The target was an iron-sulfur cluster assembly accessory protein from Bacteroidota.

Target sequence: MLLKPVSITTTAIAAIKEIMSSKEIPDDYGLRIGLENMGASCGSTQYVLGFDKKADNDLAYEVDEVPVYIKKSEVLHVTGLKLDHITKGEVSGFSFEKEDN

Starting nanobody sequence (both chains numbered sequentially, with no antibody scheme): QVQLVESGGGSVQAGGSLRLSCAASGRTVSDLNIAWFRQAPGKERENVAVINWLRINPYYAESVKGRFTISRDNAKNTVYLQMNSLKPEDTAVYYCAATEDYRPRVGRPEDYDYWGQGTQVTVSS

Co-folded model of the target and the binder:
């Protein structure tokens, strides 16, 4: 758990790989999981997802050969999340959920 | 190059509703991060809502949660902002903005490459 703070479903990791290939995401990029990056907004926490280079202050791990980067200062805030890829009607996309323990 | 044209602004009494439209050309809206920003006189431009091409759920500023809904119509290549329960504090010029960037930067104006010209929304008491 502490080595991989965010779990990623089999469906999500497959979708991430397809996106990295189809969008030609650079080879030195990995999956960025983090918190809202707006400095002016206080008290509102939103989970963000994208692709980015590894930074010096990242926790880094792999899920099925996909690099995952999480800023060390944010690790506790995202620990226990599950990243899934879901479909609602004709719309598909990624979703974060808290895991029960 | 992406071009964005906003429409649907106007004047409305407090408690009323408006729907803003952002018609895009040059790229499909399903491949873009698209956001609504607003700027009241004398204030900085602030994020209102974002529809991210990766996420199934949009992002909302706390001040508009439960009142505003952002949505996408791929057939018309258009993004909407449905604004309900409007307040005088919602008075501003509303801007549509877009980026193709796949990095997770959703809330700041400098994260967006393309901007519309803006549409005025005025909410009277």

All structures and binding effects here were computed, and confirming them would take experiments.

The first candidate changed the binder's I to T at position 56 in CDR2 and Y to H at position 102 in CDR3. I56 had rested against target I86, K88, V91, S92 and G93, and Y102 against target I25, P26, Y29 and F51. The mutations made predicted binding far weaker, so the starting nanobody remained the working design. Both positions kept their backbone hydrogen bonds, to target F94 and F51 respectively, but T56 packed only against G93 and H102 lost P26. Reduced packing was the likely cost, though neither mutation could be blamed alone.

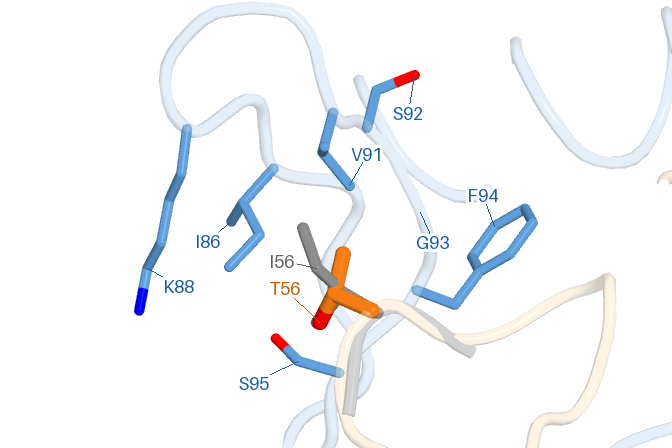
I to T at position 56 near target I86, K88 and V91 through S95, with the old side chain gray, the new one orange and target residues blue. Only one of the repeated predictions is pictured each time, with dashes for its possible hydrogen bonds; a bond that most other predictions lack is treated as absent in the text.

The next candidate carried V to T at position 106 in CDR3, where valine had only grazed target V48. Grafting it onto the working design greatly loosened the modelled grip, and it was dropped. T106 brushed target M38, and binder D101 gained a salt bridge with target K23, while contacts to target L49, F51 and D52 were lost elsewhere. The slight contact at position 106 did not explain so large an effect.

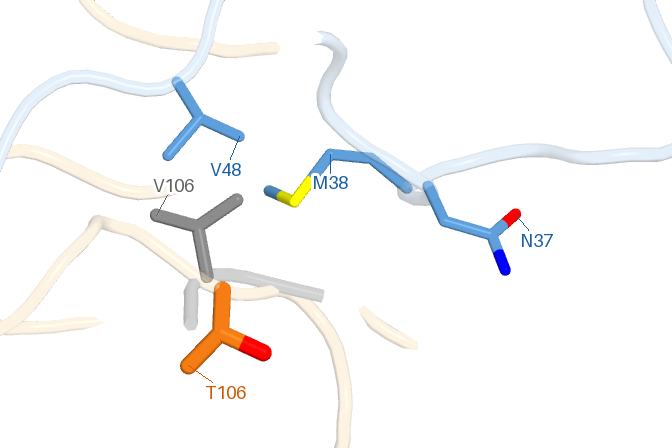
V to T at position 106, with target N37, M38 and V48.

D to Q at position 31 in CDR1 was paired with R to F at position 55 in CDR2. D31 had formed a salt bridge with target K23, while R55 had hydrogen bonded to the backbone of target Y47 and F94 and touched F96. The prediction placed this candidate below the working design. F55 lay against target V48, L49, F94 and F96, but Q31 hardly reached K23. The lost polar interactions may have outweighed the added packing.

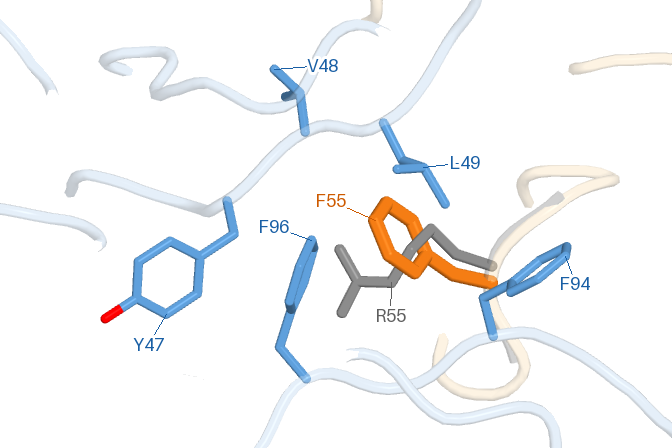
R to F at position 55, with target Y47, V48, L49, F94 and F96.

Another candidate combined R to L at position 55 with D to Y at position 111 in CDR3. It replaced the same backbone-bonding arginine, along with an aspartate that had no stable target contact. Predicted binding was greatly improved, and this became the working design. L55 nestled against target L49, F94 and F96, and Y111 both touched and hydrogen bonded to target E36. Binder Y102 also gained a hydrogen bond to the backbone of target K23. Leucine plausibly suited its nonpolar neighbors, and tyrosine removed a negative charge near a glutamate, but their contributions were not separated.

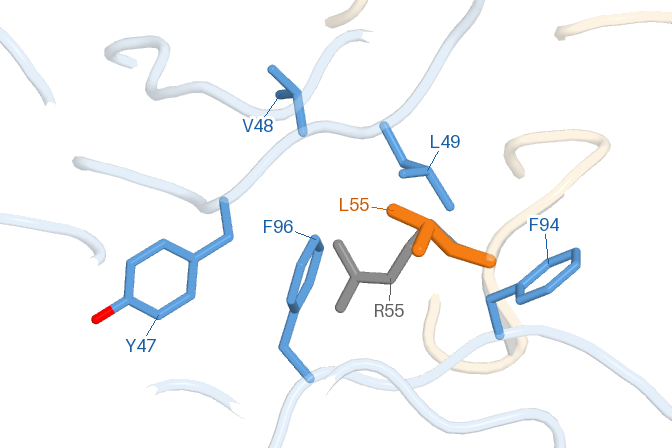
R to L at position 55, with target Y47, V48, L49, F94 and F96.

V to H at position 106 came with Y to P at position 111. In the working design, V106 had touched target E36, M38 and V48, and Y111 had bonded to E36. With both mutations in place, the binder was predicted to underperform the working design. H106 kept only E36, and P111 had no lasting contact. Losing either the tyrosine's hydrogen bond or the valine's nonpolar packing could have been responsible.

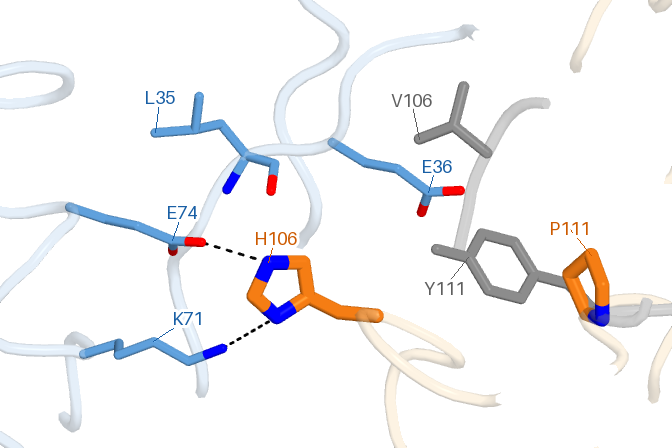
V to H at position 106 and Y to P at position 111, with the old binder overlaid on the new pose near target L35, E36, K71 and E74.

R to E at position 103 reversed the charge of a CDR3 residue that had leaned on target D52. This mutation was a predicted loser for binding and was set aside. E103 only skimmed target Y29, G50, F51 and D52, and binder Y102 lost its bond to target K23. Placing one carboxylate near another was probably unfavorable.

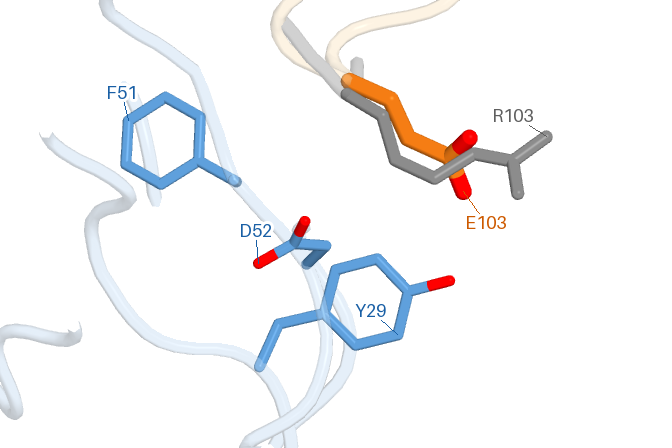
R to E at position 103, with target Y29, F51 and D52.

L to A at position 54 shortened a CDR2 side chain that had sat among target I19, L49, F51 and F94. It made computed binding far weaker, and leucine was kept. A54 retained the backbone hydrogen bond to F94 but none of the packing. This suggested that filling the hydrophobic pocket mattered greatly, and that the backbone bond could not compensate for leaving it empty.

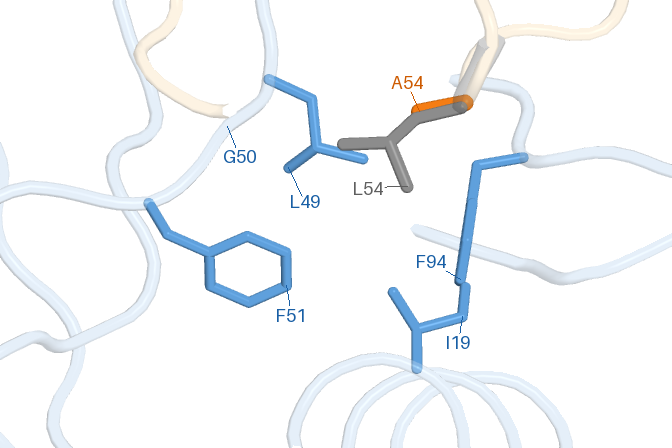
L to A at position 54, with target I19, L49, G50, F51 and F94.

I to H at position 56 replaced the isoleucine lying across target I86, K88 and V91 through G93. Adding it to the working design loosened the predicted grip. H56 kept the backbone bond to target F94 and most of the packing, losing S92, and binder R108 gained a salt bridge with target E36. A flat, polar ring probably fitted these strands less well than a branched hydrocarbon, consistent with the earlier candidate that had polar threonine here.

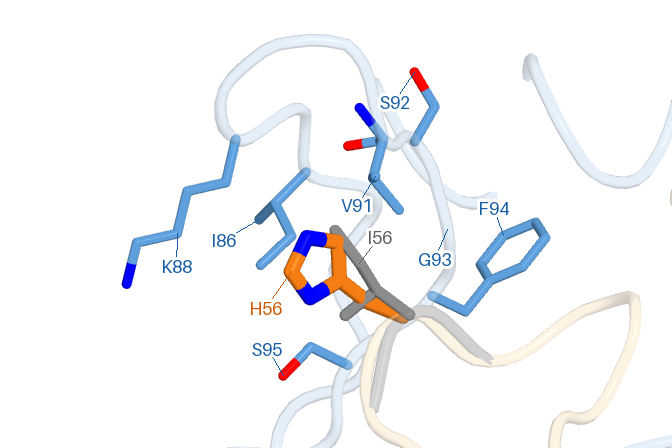
I to H at position 56, with target I86, K88 and V91 through S95.

R to N at position 105 altered a CDR3 residue with no persistent target contact. The calculation placed it below the working design. N105 lightly touched target E36, while binder Y102 lost its bond to target K23 and gained contact with Y29. The contacts offered no clear explanation, although the arginine may have attracted E36 from a distance.

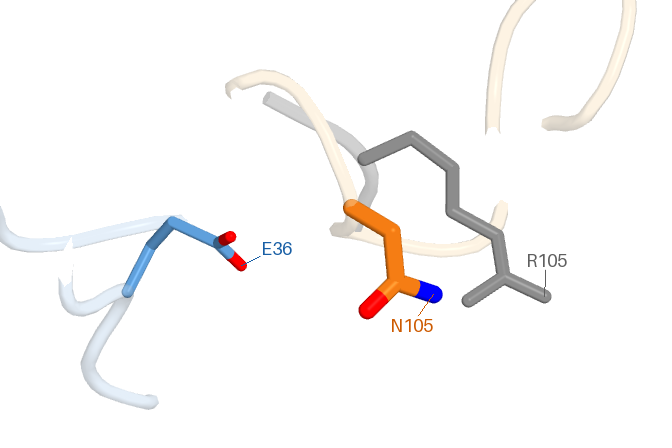
R to N at position 105, with target E36.

P to I at position 104 changed the CDR3 proline seated on target R32, V48, L49 and G50. Modelled binding was impaired, so proline stayed. I104 still reached R32, V48 and L49, but no longer G50. The compact proline ring may have fitted closer to this strand while also restraining the loop.

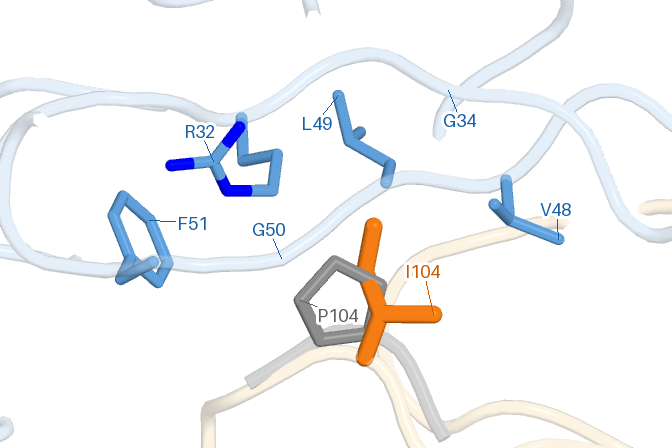
P to I at position 104, with target R32, G34 and V48 through F51.

N to L at position 52 in CDR2 was combined with Y to P at position 102. N52 had scarcely met target L49, while Y102 had touched target I25 and F51 and bonded to the backbones of K23 and F51. With these in place, the binder was predicted to outbind the working design, and both were carried forward. L52 contacted target V48, and P102 lay against target Y29 and F51, keeping the F51 backbone bond. Added nonpolar contact or a stiffer CDR3 could have helped, and the tyrosine's bond to K23 appeared dispensable.

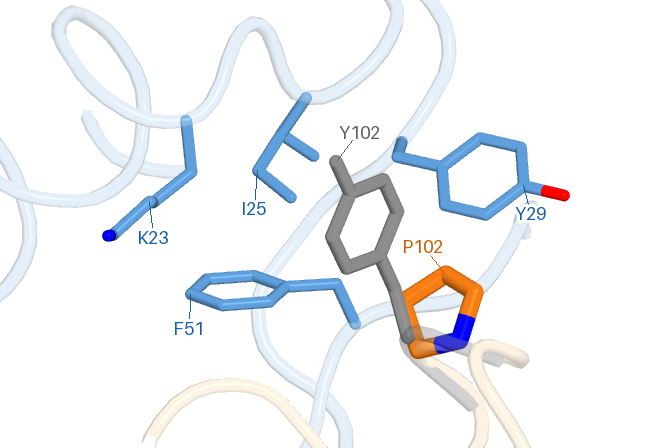
Y to P at position 102, with target K23, I25, Y29 and F51.

The next candidate had L to V at position 54 and L to P at position 55. Between them, the leucines had covered target I19, L49, G50, F51, F94 and F96. The pair counted as a loser for predicted binding. V54 lost I19 and G50, P55 lost L49 and F96, and a backbone bond to F94 shifted from position 54 to 55. Binder I56 also lost target I86 and K88, suggesting that the loop tip had been both distorted and left too small.

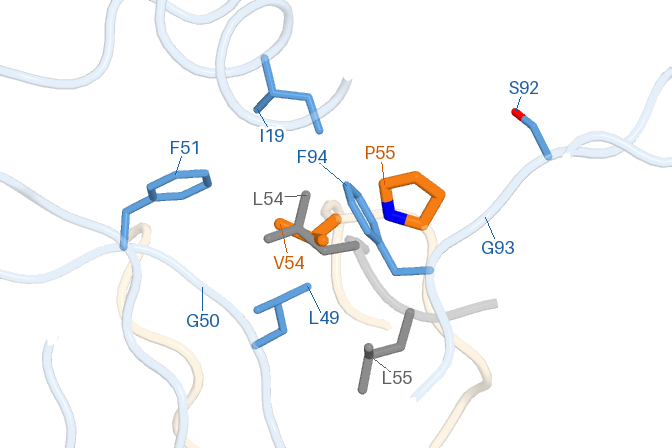
L to V at position 54 and L to P at position 55, with target I19, L49 through F51 and S92 through F94.

L to F at position 52 enlarged the side chain that had touched target V48. It made predicted binding stronger and joined the working design. F52 rested on target Q46, and the backbones of binder V106 and G107 gained hydrogen bonds to target E36, although binder Y59 lost its bond to target Y47. The larger ring may have helped partly by changing how CDR3 settled on the target.

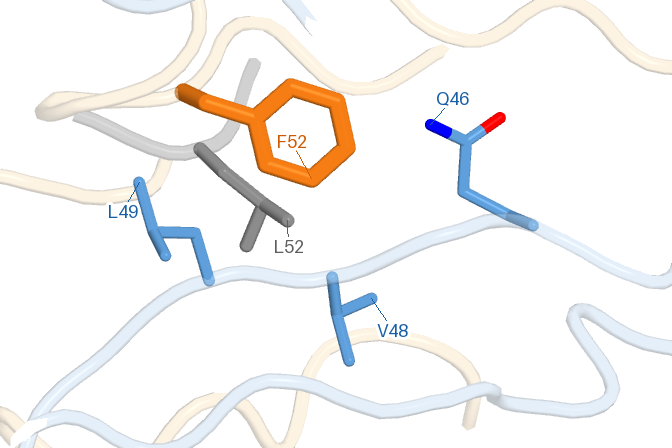
L to F at position 52, with target Q46, V48 and L49.

F to A at position 52 was then tested with P to A at position 102, replacing residues that had contacted target Q46 and F51, respectively. Grafting them onto the working design loosened its computed grip. A102 kept both the packing and the backbone bond with F51, whereas A52 made no stable contact, and binder G107 and Y111 let go of target E36. This pointed toward the missing aromatic ring, though a more flexible CDR3 could also have contributed.

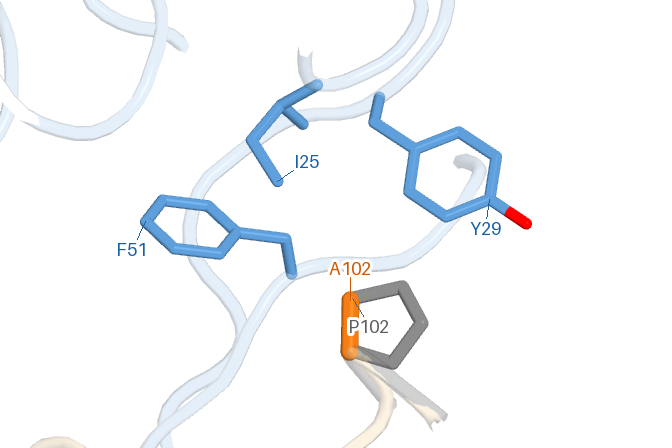
P to A at position 102, with target I25, Y29 and F51.

P to L at position 104 put a longer side chain where proline had met target R32, V48, L49 and G50. The prediction ranked this candidate below the working design. L104 reached target G34 but lost G50, and the backbone bonds from binder R103 to target F51 and from binder V106 to target E36 disappeared. As with isoleucine, extra reach seemed a poor substitute for proline's shape.

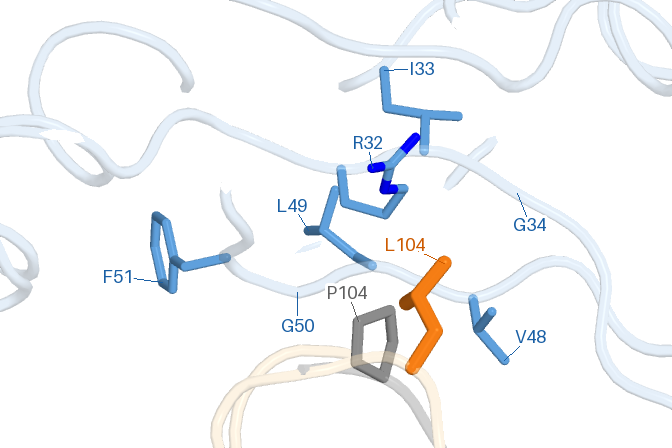
P to L at position 104, with target R32 through G34 and V48 through F51.

G to S at position 107 added a small polar side chain to a CDR3 residue whose backbone had bonded to target E36. Expected binding was roughly preserved, and the working design kept glycine. S107 retained that bond, added another to E36 and touched target E36 and M38, but binder Y111 lost its contact with E36. The gains and the loss may have cancelled.

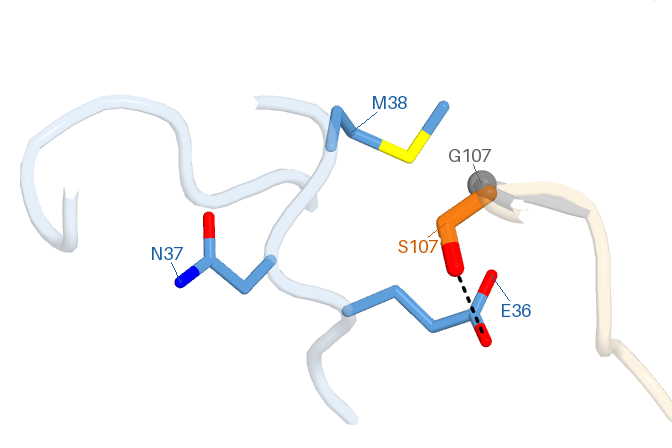
G to S at position 107, with target E36, N37 and M38.

P to F at position 104 introduced an aromatic ring at the proline's site on target R32 and V48 through G50. With it in place, the modelled binder underperformed the working design. F104 lost G50, binder R103 lost its backbone bond to target F51, and binder L54 lost target I19. Every replacement of this proline had given up G50, supporting the idea that the site preferred a compact, rigid residue.

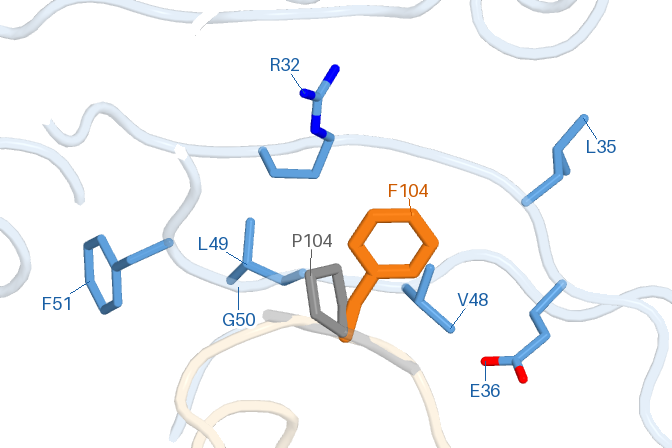
P to F at position 104, with target R32, L35, E36 and V48 through F51.

L to F at position 54 was paired with G to Q at position 107. L54 had occupied the pocket of target I19, L49, F51 and F94, and G107 had bonded to target E36. This candidate was a heavy loser for predicted binding. F54 kept those contacts and added target G50, and Q107 kept its bond and touched E36, but binder W53 lost target F51 and binder Y111 lost E36. The bulkier residues may have crowded their neighbors, though the contacts did not fully explain the size of the drop.

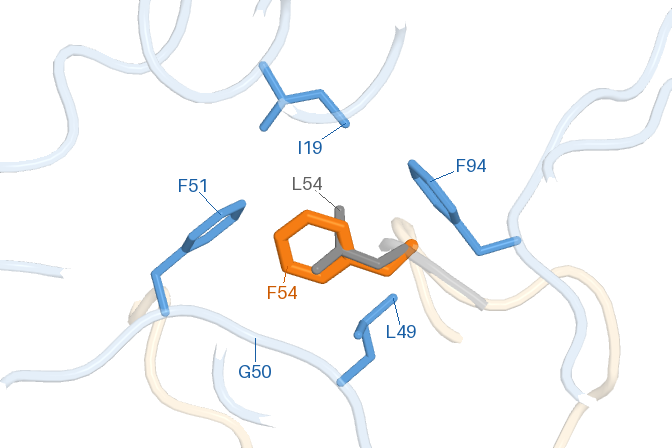
L to F at position 54, with target I19, L49, G50, F51 and F94.

The best design overall was the working design that arose from L to F at position 52. Relative to the start, it carried N to F at position 52, R to L at position 55, Y to P at position 102 and D to Y at position 111. It was predicted to bind far better than the starting nanobody, with a confidently modelled interface.

Final sequence: QVQLVESGGGSVQAGGSLRLSCAASGRTVSDLNIAWFRQAPGKERENVAVIFWLLINPYYAESVKGRFTISRDNAKNTVYLQMNSLKPEDTAVYYCAATEDPRPRVGRPEYYDYWGQGTQVTVSS

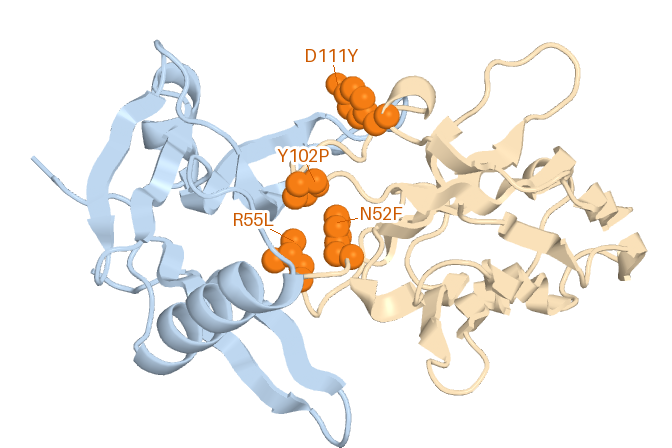
The whole final complex, with the target pale blue, the binder pale orange and side chains that differ from the start as orange spheres.

Taken together, the predictions favored a hydrophobic CDR2 tip held by backbone hydrogen bonds to target F94. Binder position 54 did best with leucine in the pocket of target I19, L49, F51 and F94, position 56 with isoleucine across the neighboring strands, and position 52 with a large aromatic against target Q46. Leucine at position 55 and tyrosine at position 111 were favored as a pair. In CDR3, the predictions preferred proline at position 104, arginine at positions 103 and 105, and valine at position 106, with backbone bonds to target F51 and E36. Position 102 accommodated proline, and position 107 either glycine or serine.

The predictions argued against shrinking binder L54, putting a polar residue at position 56, replacing P104 with a larger hydrophobic residue, or placing a negative charge beside target D52. Enlarging binder L54 and removing the salt bridge from binder D31 to target K23 also looked unfavorable, though each was tested only alongside another mutation.